# Mutating a minibinder against an AraC effector-binding domain

The target is an AraC effector-binding domain-containing protein from Chryseobacterium, possibly just one domain of it.

Target sequence: MNLKIKVTELQEMNLAAVMSLGIANVEPSYSILIDWAKTKRLFPKENVKMLSVYHDSFKVTPPDKVRIHACMLLDEPLKKQEGEVFPETIEAGKFIIGSGEVTLHDFEQCWVSLFLWMKENNYAVRKVFPFEIYHTNFKEHPEGKMLVDFCIPIH

Starting minibinder: SIEIKLFILMATARAFTGLLYYYLYTNDDYTEEDKKWIKKIEKIIKKYRKKAEKVEKKIKKEKQ

Predicted starting complex, target first:
């Protein structure tokens, strides 16, 4: 696993989001989002960017109330909620970004590597929504590999 | 499609993995209840990893 880590500024990101309230609802949320995207002719598509956005920590939020948002990056902002899909914005700012290919066998190592790098470089994690970006091409299948950006907002 | 199913399973396992390791990194003291929760999440990650492995095998077999 070769994770490339950088500190960079990102522009505002406009998302279509489905909220998973509690850990039991994580898988269904991706299905709902993808079904919605098909009705909008946003899916299937080359270079689709899907996200997981972590809105809560176990430290202060029970597992049955932890919110994770299943998201898709949009070229044009969603104007209003459509069923279970709502507009969400990740504000422009400075991020630590770890980029790499993830397989079924190295799910844990990416986060471990990123946090070790942060510790060695004296970065503290703010309590602001970290997220993962999945770079997907549903017309050409990566066969259990995904290019992932692990994003941690700083300052 | 089977490729979409693989993505959903992988993204689900990734979401639980991210949730777990973000918690582990931001906390130094774990109660006994926290430890039970950590173990439960690890079991869920393993479950989704196994599901994804079955789908991946199916895809590879169909390409042979």
């Amino acid at each position: 696993m070769n994770l490339k880590i950088k500190v960079t500024e990102l522009q505002e990101m406009n998302l279509a989001a489905v909220m998973s309230l509690g850990i039991a609802n994580v898988e269904p949320s991706y299905s709902i989002l993808i079904d919605w995207a098909k009705t909008k002719r946003l899916f299937p598509k080359e270079n689709v960017k899907m996200l997981s956005v972590y809105h809560d920590s176990f430290k202060v939020t029970p597992p049955d109330k932890v919110r994770i948002h299943a998201c898709m990056l949009l070229d044009e902002p969603l104007k209003k909620q459509e069923g279970e899909v709502f507009p969400e914005t990740i504000e422009a700012g400075k991020f630590i970004i770890g980029s790499g290919e993830v397989t079924l066998h190295d799910f844990e190592q990416c986060w471990v590597s990123l946090f070790l790098w942060m510790k060695e470089n004296n970065y503290a994690v703010r309590k602001v929504f970290p997220f993962e970006i999945y770079h997907t091409n549903f017309k050409e299948h990566p066969e259990g590999k995904m290019l992932v950006d692990f994003c941690i907002p700083i300052h | 499609s089977i490729e979409i199913k693989l993505f959903i399973l992988m993204a689900t396992a990734r979401a639980f993995t991210g949730l777990l390791y973000y918690y582990l990194y931001t906390n130094d003291d774990y109660t006994e209840e926290d430890k039970k929760w950590i173990k439960k999440i690890e079991k869920i990650i393993k479950k989704y990893r196994k599901k994804a492995e079955k789908v991946e095998k199916k895809i590879k077999k169909e390409k042979q």

The binder has 64 residues and two helices. Helix 1 lies along a largely hydrophobic surface that includes target Tyr30, Phe58, Phe107, Trp111 and Tyr134. Helix 2 meets target Ile23, Glu27 and Leu104.

All structures and binding outcomes here are computed, and none has been tested experimentally. Each round mutates the incumbent, the best design so far.

## Round 1: L6P, A11R, I44A

Do these mutations enhance binding?

Result: No, predicted binding is greatly diminished.

No reliable pose emerges. Proline may disrupt helix 1, and arginine may not fit where binder Ala11 rests against target Tyr30.

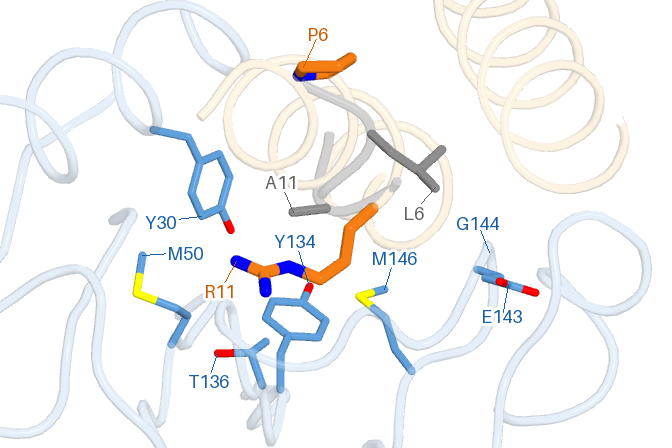
A11R and L6P overlaid on the incumbent's pose near target Tyr30 and Gly144, with old side chains gray, new ones orange and target residues blue. In every panel, a dashed line is a polar contact in that particular model; the text follows the consensus of the predictions, so the two can differ.

## Round 2: E3H, F7I, Y23W

Good idea or bad idea for binding?

Result: Bad idea; predicted binding drops sharply.

The variant cannot be placed with confidence. Binder Phe7 normally touches target Ile34, Met50, Tyr134 and Phe138, and isoleucine may underfill that pocket, though the other mutations could contribute.

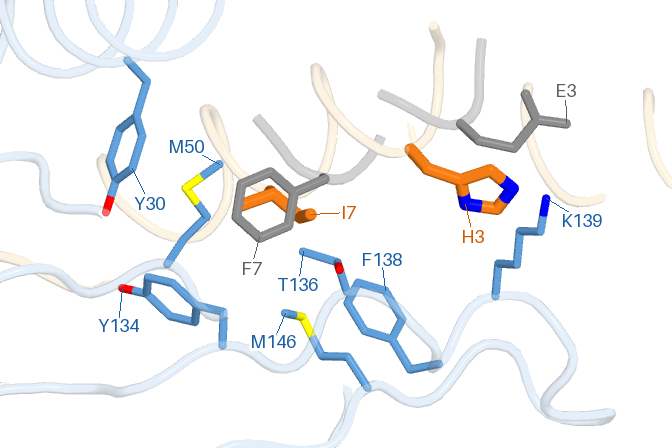
F7I and E3H with target Met50, Tyr134 and Phe138.

## Round 3: I8L, L19Q

Is this pair a gain, a loss or neutral?

Result: A predicted loss.

Binder Leu8 loses target Ile34. Binder Gln19 trades packing on target Val66 and Ile68 for hydrogen bonds to the Asp56 and Phe58 backbone, which may not repay the cost of burying an amide.

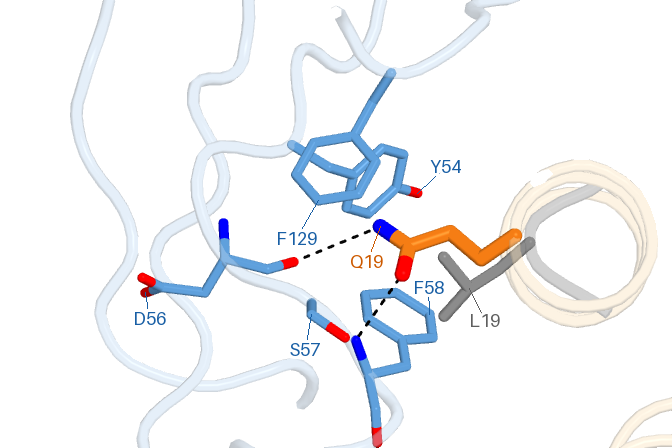
L19Q near target Asp56 and Phe58, with the old binder overlaid on the new pose.

## Round 4: A11M, Y23F, Y48E

Does this trio leave affinity intact?

Result: No, computed affinity drops steeply.

There is no dependable pose to inspect. As in round 1, a long side chain replaces binder Ala11, suggesting crowding near target Tyr30.

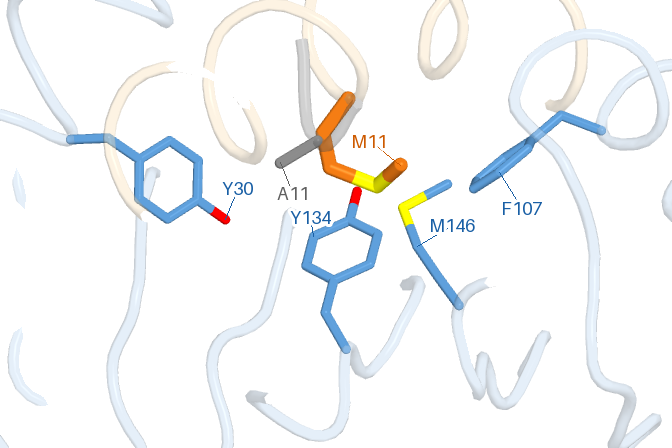
A11M among target Tyr30, Phe107 and Tyr134.

## Round 5: L6Y, A13V, R14A

True or false: this variant binds less well than the incumbent?

Result: False; it is predicted to bind better and becomes the incumbent.

Binder Tyr6 and Val13 both pick up target Leu104. Binder Ala14 gives up arginine's salt bridge to target Glu132 but still touches Phe107 and Tyr134. Extra hydrophobic packing, or removing a bulky charge from aromatic surroundings, could explain the gain.

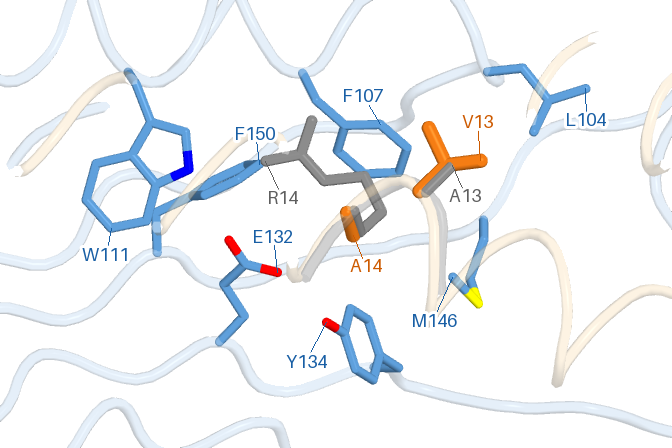
R14A and A13V with target Leu104, Phe107 and Glu132.

## Round 6: A52Q, E53Q, E56K

Would these tighten or loosen the grip?

Result: Loosen it considerably, the prediction says.

Binder Gln52 still meets target Leu104, but Gln53 loses glutamate's hydrogen bond to target His105, and binder Lys56 finds no lasting partner. Helix 2 may have lost an anchor.

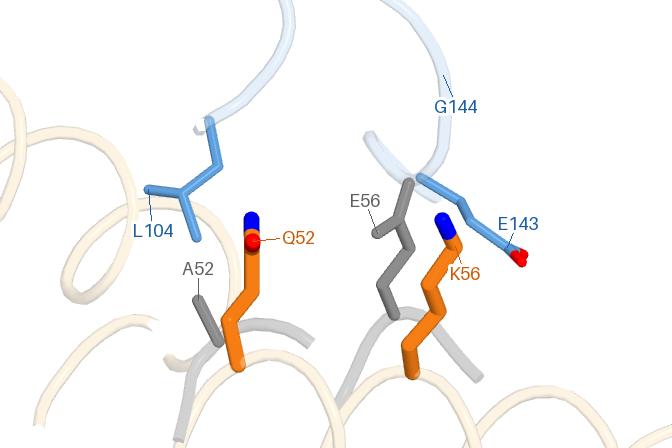
A52Q and E56K with target Leu104, Glu143 and Gly144.

## Round 7: I8P, I44L, A52N

Is binding enhanced in this variant?

Result: No, modelled binding is much diminished.

No convincing complex forms. Proline is the likeliest cause: it lacks the backbone NH a helix needs, and replaces an isoleucine lying against target Tyr30 and Ile34.

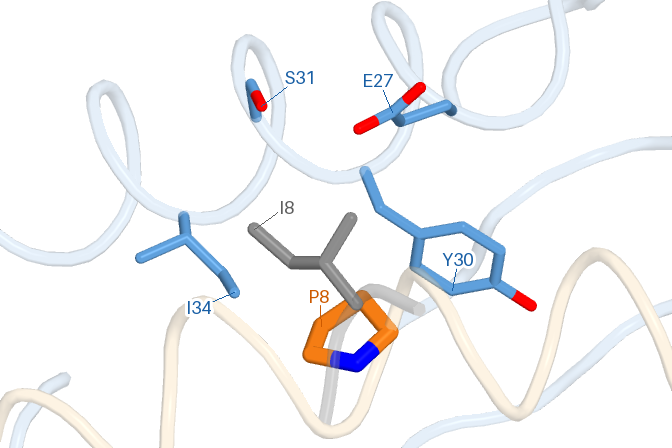
I8P overlaid on the incumbent's pose beside target Tyr30 and Ile34.

## Round 8: T17W, Y22D, Y25F

Are these a good idea for binding?

Result: Bad idea; expected affinity falls.

Binder Trp17 keeps threonine's partners, and Phe25 adds target Val112 and Leu116. Binder Asp22, however, leaves target Phe115, Val125 and Pro130 for Phe58. A short, charged side chain probably serves that hydrophobic patch poorly.

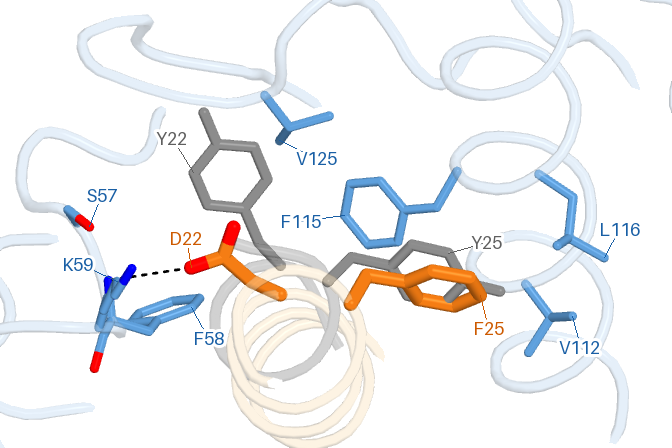
Y22D and Y25F with target Phe58, Phe115 and Val125.

## Round 9: F7Y, M10A, V13T

Gain, loss or neutral?

Result: A large predicted loss.

Binder Tyr7 loses target Tyr30, Ile34, Met50 and Tyr134. Binder Ala10 keeps only target Met146, and binder Thr13 lets go of target Leu104. Two new hydroxyls and a shortened side chain appear to erode the hydrophobic face together.

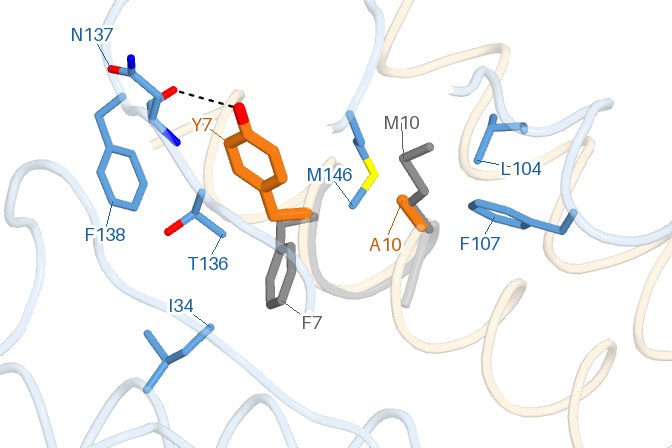
F7Y and M10A with target Ile34, Leu104 and Met146.

## Round 10: I4W, F7T, A14L

Does affinity survive these mutations?

Result: No, predicted affinity plunges.

Binder Trp4 reaches target Met50 and binder Leu14 reaches target Val148, but Thr7 retains only target Phe138. Emptying the phenylalanine pocket plausibly outweighs those additions.

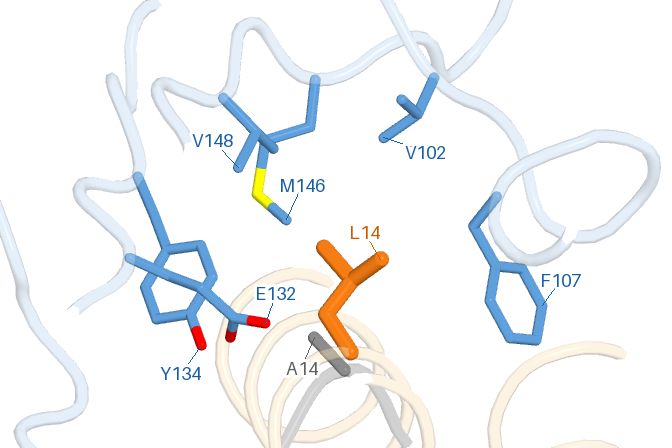
A14L among target Phe107, Tyr134 and Val148.

## Round 11: Y22L, Y48E

True or false: this pair weakens binding?

Result: False; modelled binding improves, and both mutations carry forward.

Binder Leu22 loses target Val125 and a backbone hydrogen bond, but keeps Phe115 and Pro130 and adds Tyr54, Phe58 and Trp111. That aromatic pocket seems the likelier source of the gain, since binder Glu48 swaps a hydrogen bond with target Glu27 for a like-charge encounter.

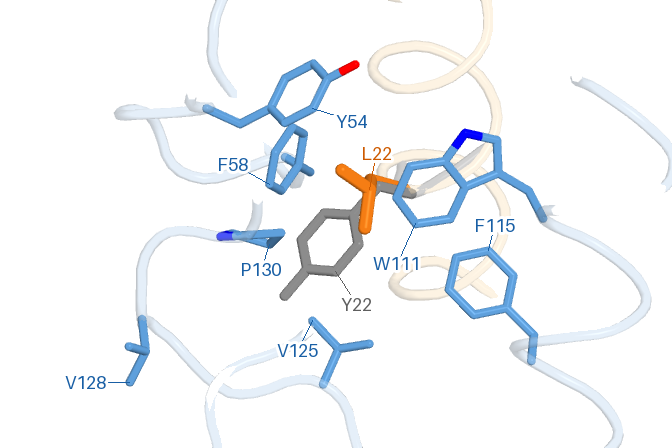
Y22L with target Tyr54, Phe58, Trp111 and Phe115.

## Round 12: I8Y, L9F, L22Y

Does the grip tighten or loosen?

Result: It is expected to loosen greatly.

The pose becomes uncertain. L22Y reverses the previous round's swap, and tyrosine may be too bulky where binder Ile8 meets target Tyr30 and Ser31.

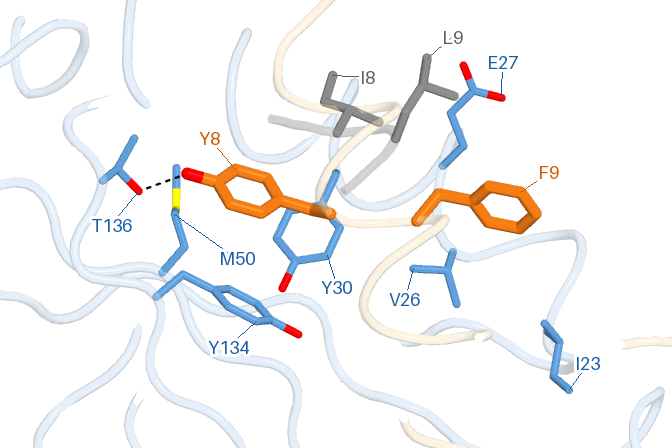
I8Y and L9F with target Val26, Glu27 and Tyr30.

## Round 13: L9H, A15W, N27Q

Does this set enhance binding?

Result: No, computed binding is diminished.

Binder Trp15 touches target Val26 and Ile68 but loses alanine's backbone hydrogen bond to Tyr54. Binder Gln27 loses a bond to the target Phe58 backbone, while position 9 stays peripheral. The added bulk may not compensate for those bonds.

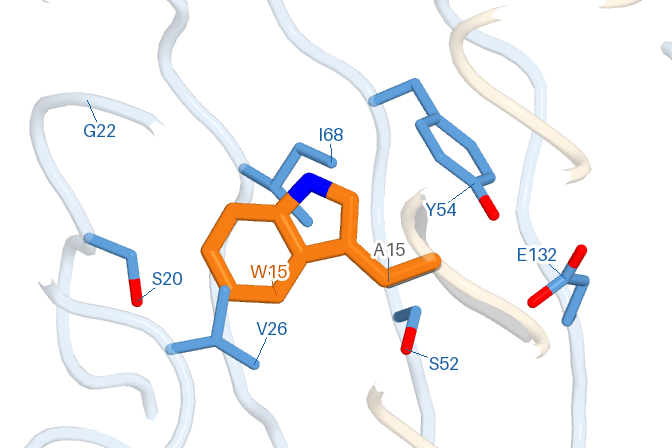
A15W with target Val26, Tyr54 and Ile68.

## Round 14: I8L, A52G, E53D

Good move or bad move?

Result: Bad move; predicted binding drops.

Binder Asp53 preserves the hydrogen bond to target His105, but binder Leu8 again loses target Ile34. Binder Gly52 only grazes target Leu104, and its flexibility may weaken helix 2.

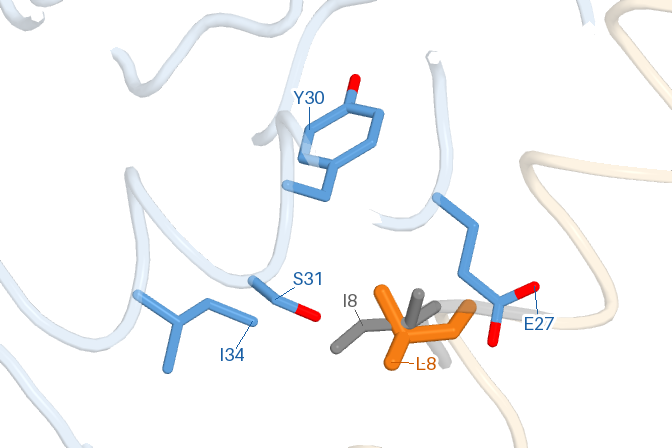
I8L beside target Glu27, Tyr30, Ser31 and Ile34.

## Round 15: A15G, K51Q, E56R

Which label fits: gain, loss or neutral?

Result: Loss, and a large one in the prediction.

The backbone of binder Gly15 bonds to target Glu132 instead of Tyr54. Binder Gln51 forfeits a salt bridge to target Glu27, and binder Arg56 makes only glancing contact. A floppier helix and the missing charge pair could both matter.

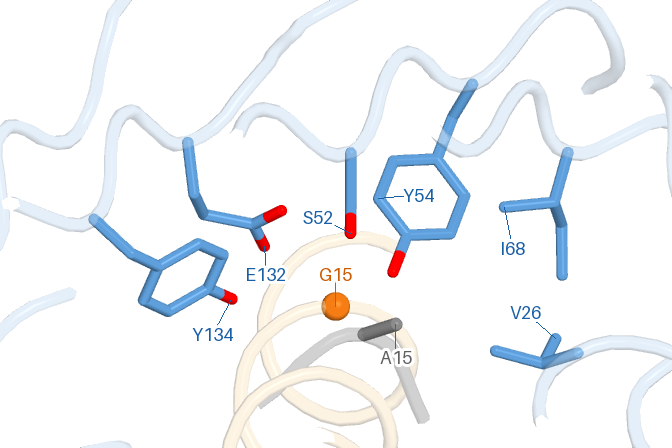
A15G with target Tyr54, Ile68 and Glu132.

## Round 16: Y21M, Y23F, E56L

Is affinity left unchanged?

Result: No, predicted affinity actually increases, making this the incumbent.

Binder Met21 stays on target Glu108 and Trp111 without tyrosine's hydrogen bond. Binder Phe23 keeps target Phe58 and exchanges Lys59 for Pro63. Binder Leu56 settles against target Pro142 and Gly144, where glutamate hardly engaged. All three become less polar, which may suit these surfaces, but their effects cannot be separated.

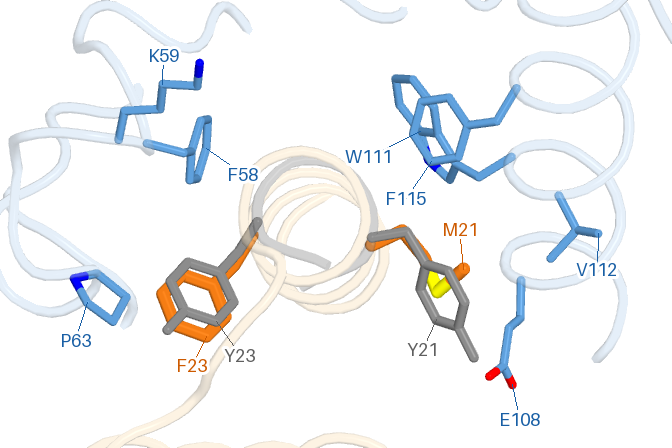
Y21M and Y23F with target Phe58, Pro63, Glu108 and Trp111.

## Round 17: F16L, R49K, K63R

True or false: the binder no longer holds on as well?

Result: False; it is predicted to bind about as well, and the incumbent stays.

Binder Leu16 keeps target Ile23 but loses Val26. Binder Lys49 still touches target Leu104 without the hydrogen bond, and binder Arg63 trades a salt bridge with target Glu143 for a bond to the His141 backbone. These conservative swaps seem tolerated together.

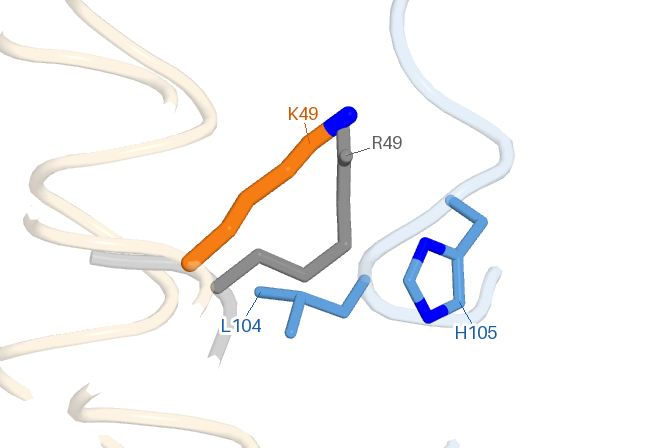
R49K beside target Leu104 and His105.

## Round 18: M10V, A14I, W37H

A tighter grip or a looser one?

Result: Far looser, as modelled.

No trustworthy pose remains. Valine lacks the reach of binder Met10, isoleucine may crowd target Phe107 and Tyr134, and histidine offers target Pro63 less surface than tryptophan.

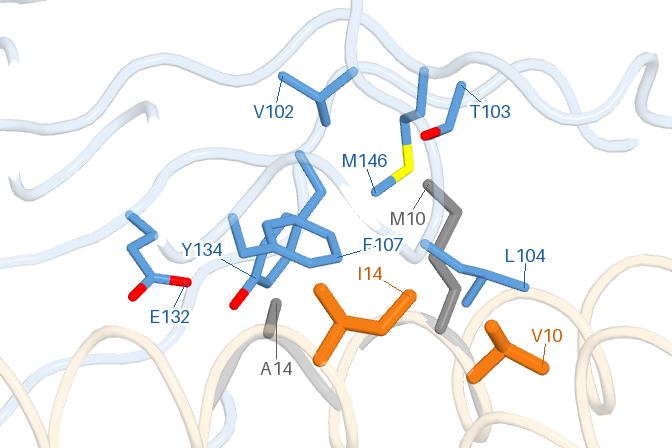
A14I and M10V overlaid on the incumbent's pose near target Leu104, Phe107 and Tyr134.

## Round 19: Y6L, L22A, L56F

Is binding enhanced by these mutations?

Result: No, it is predicted to be greatly diminished.

Binder Ala22 merely brushes target Phe115, vacating the aromatic pocket, which is probably the main cost. Binder Leu6 and Phe56 also both lose target Pro142.

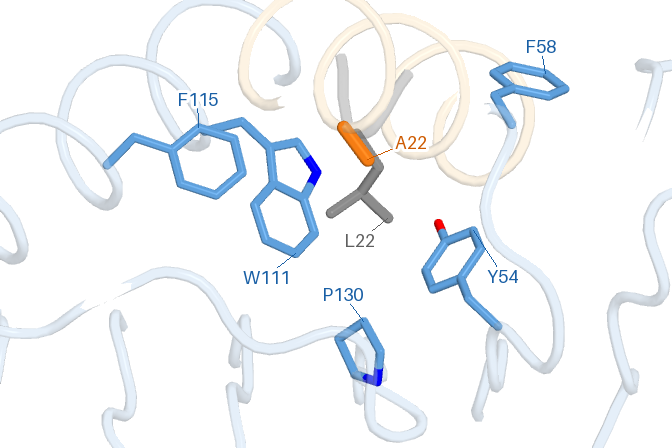
L22A with target Tyr54, Phe58, Trp111 and Phe115.

## The final design

The best design comes from round 16 and carries L6Y, A13V, R14A, Y21M, Y22L, Y23F, Y48E and E56L. Its interface is confidently modelled, and its predicted binding is far better than the starting design's.

Final sequence: SIEIKYFILMATVAAFTGLLMLFLYTNDDYTEEDKKWIKKIEKIIKKERKKAEKVLKKIKKEKQ

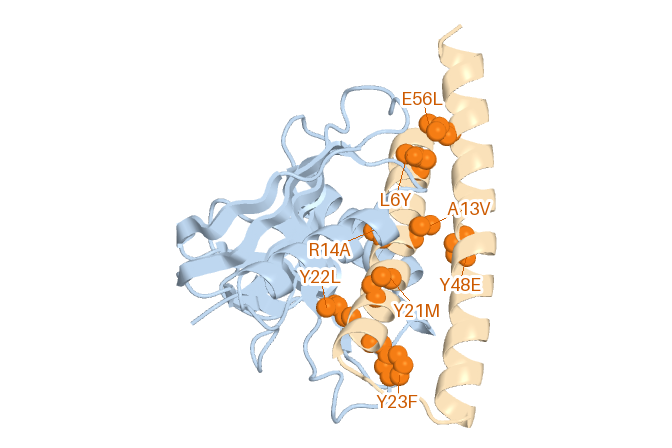
The final complex, with the target pale blue, the binder pale orange and mutated side chains as orange spheres.

## What this target wants

Because mutations always come in groups, preferences at single positions are inferences.

The predictions favor a hydrophobic face on helix 1. Binder Phe7 fills the pocket around target Met50 and Tyr134, and binder Ile8 reaches target Ile34. Binder Met10 and Val13 cover target Leu104 and Phe107. Farther along, binder Leu19 meets target Val66 and Ile68, and binder Leu22 sits among target Tyr54, Phe58, Trp111 and Phe115. Between these anchors, alanine is favored at binder positions 11, 14 and 15.

On helix 2, the favored design pairs binder Lys51 with target Glu27 and binder Glu53 with target His105, while binder Ala52 and Leu56 add nonpolar packing.

The predictions argue against proline or glycine within the helices, bulk at the three helix 1 alanines, and small or more polar replacements at binder positions 7, 10, 19 and 22.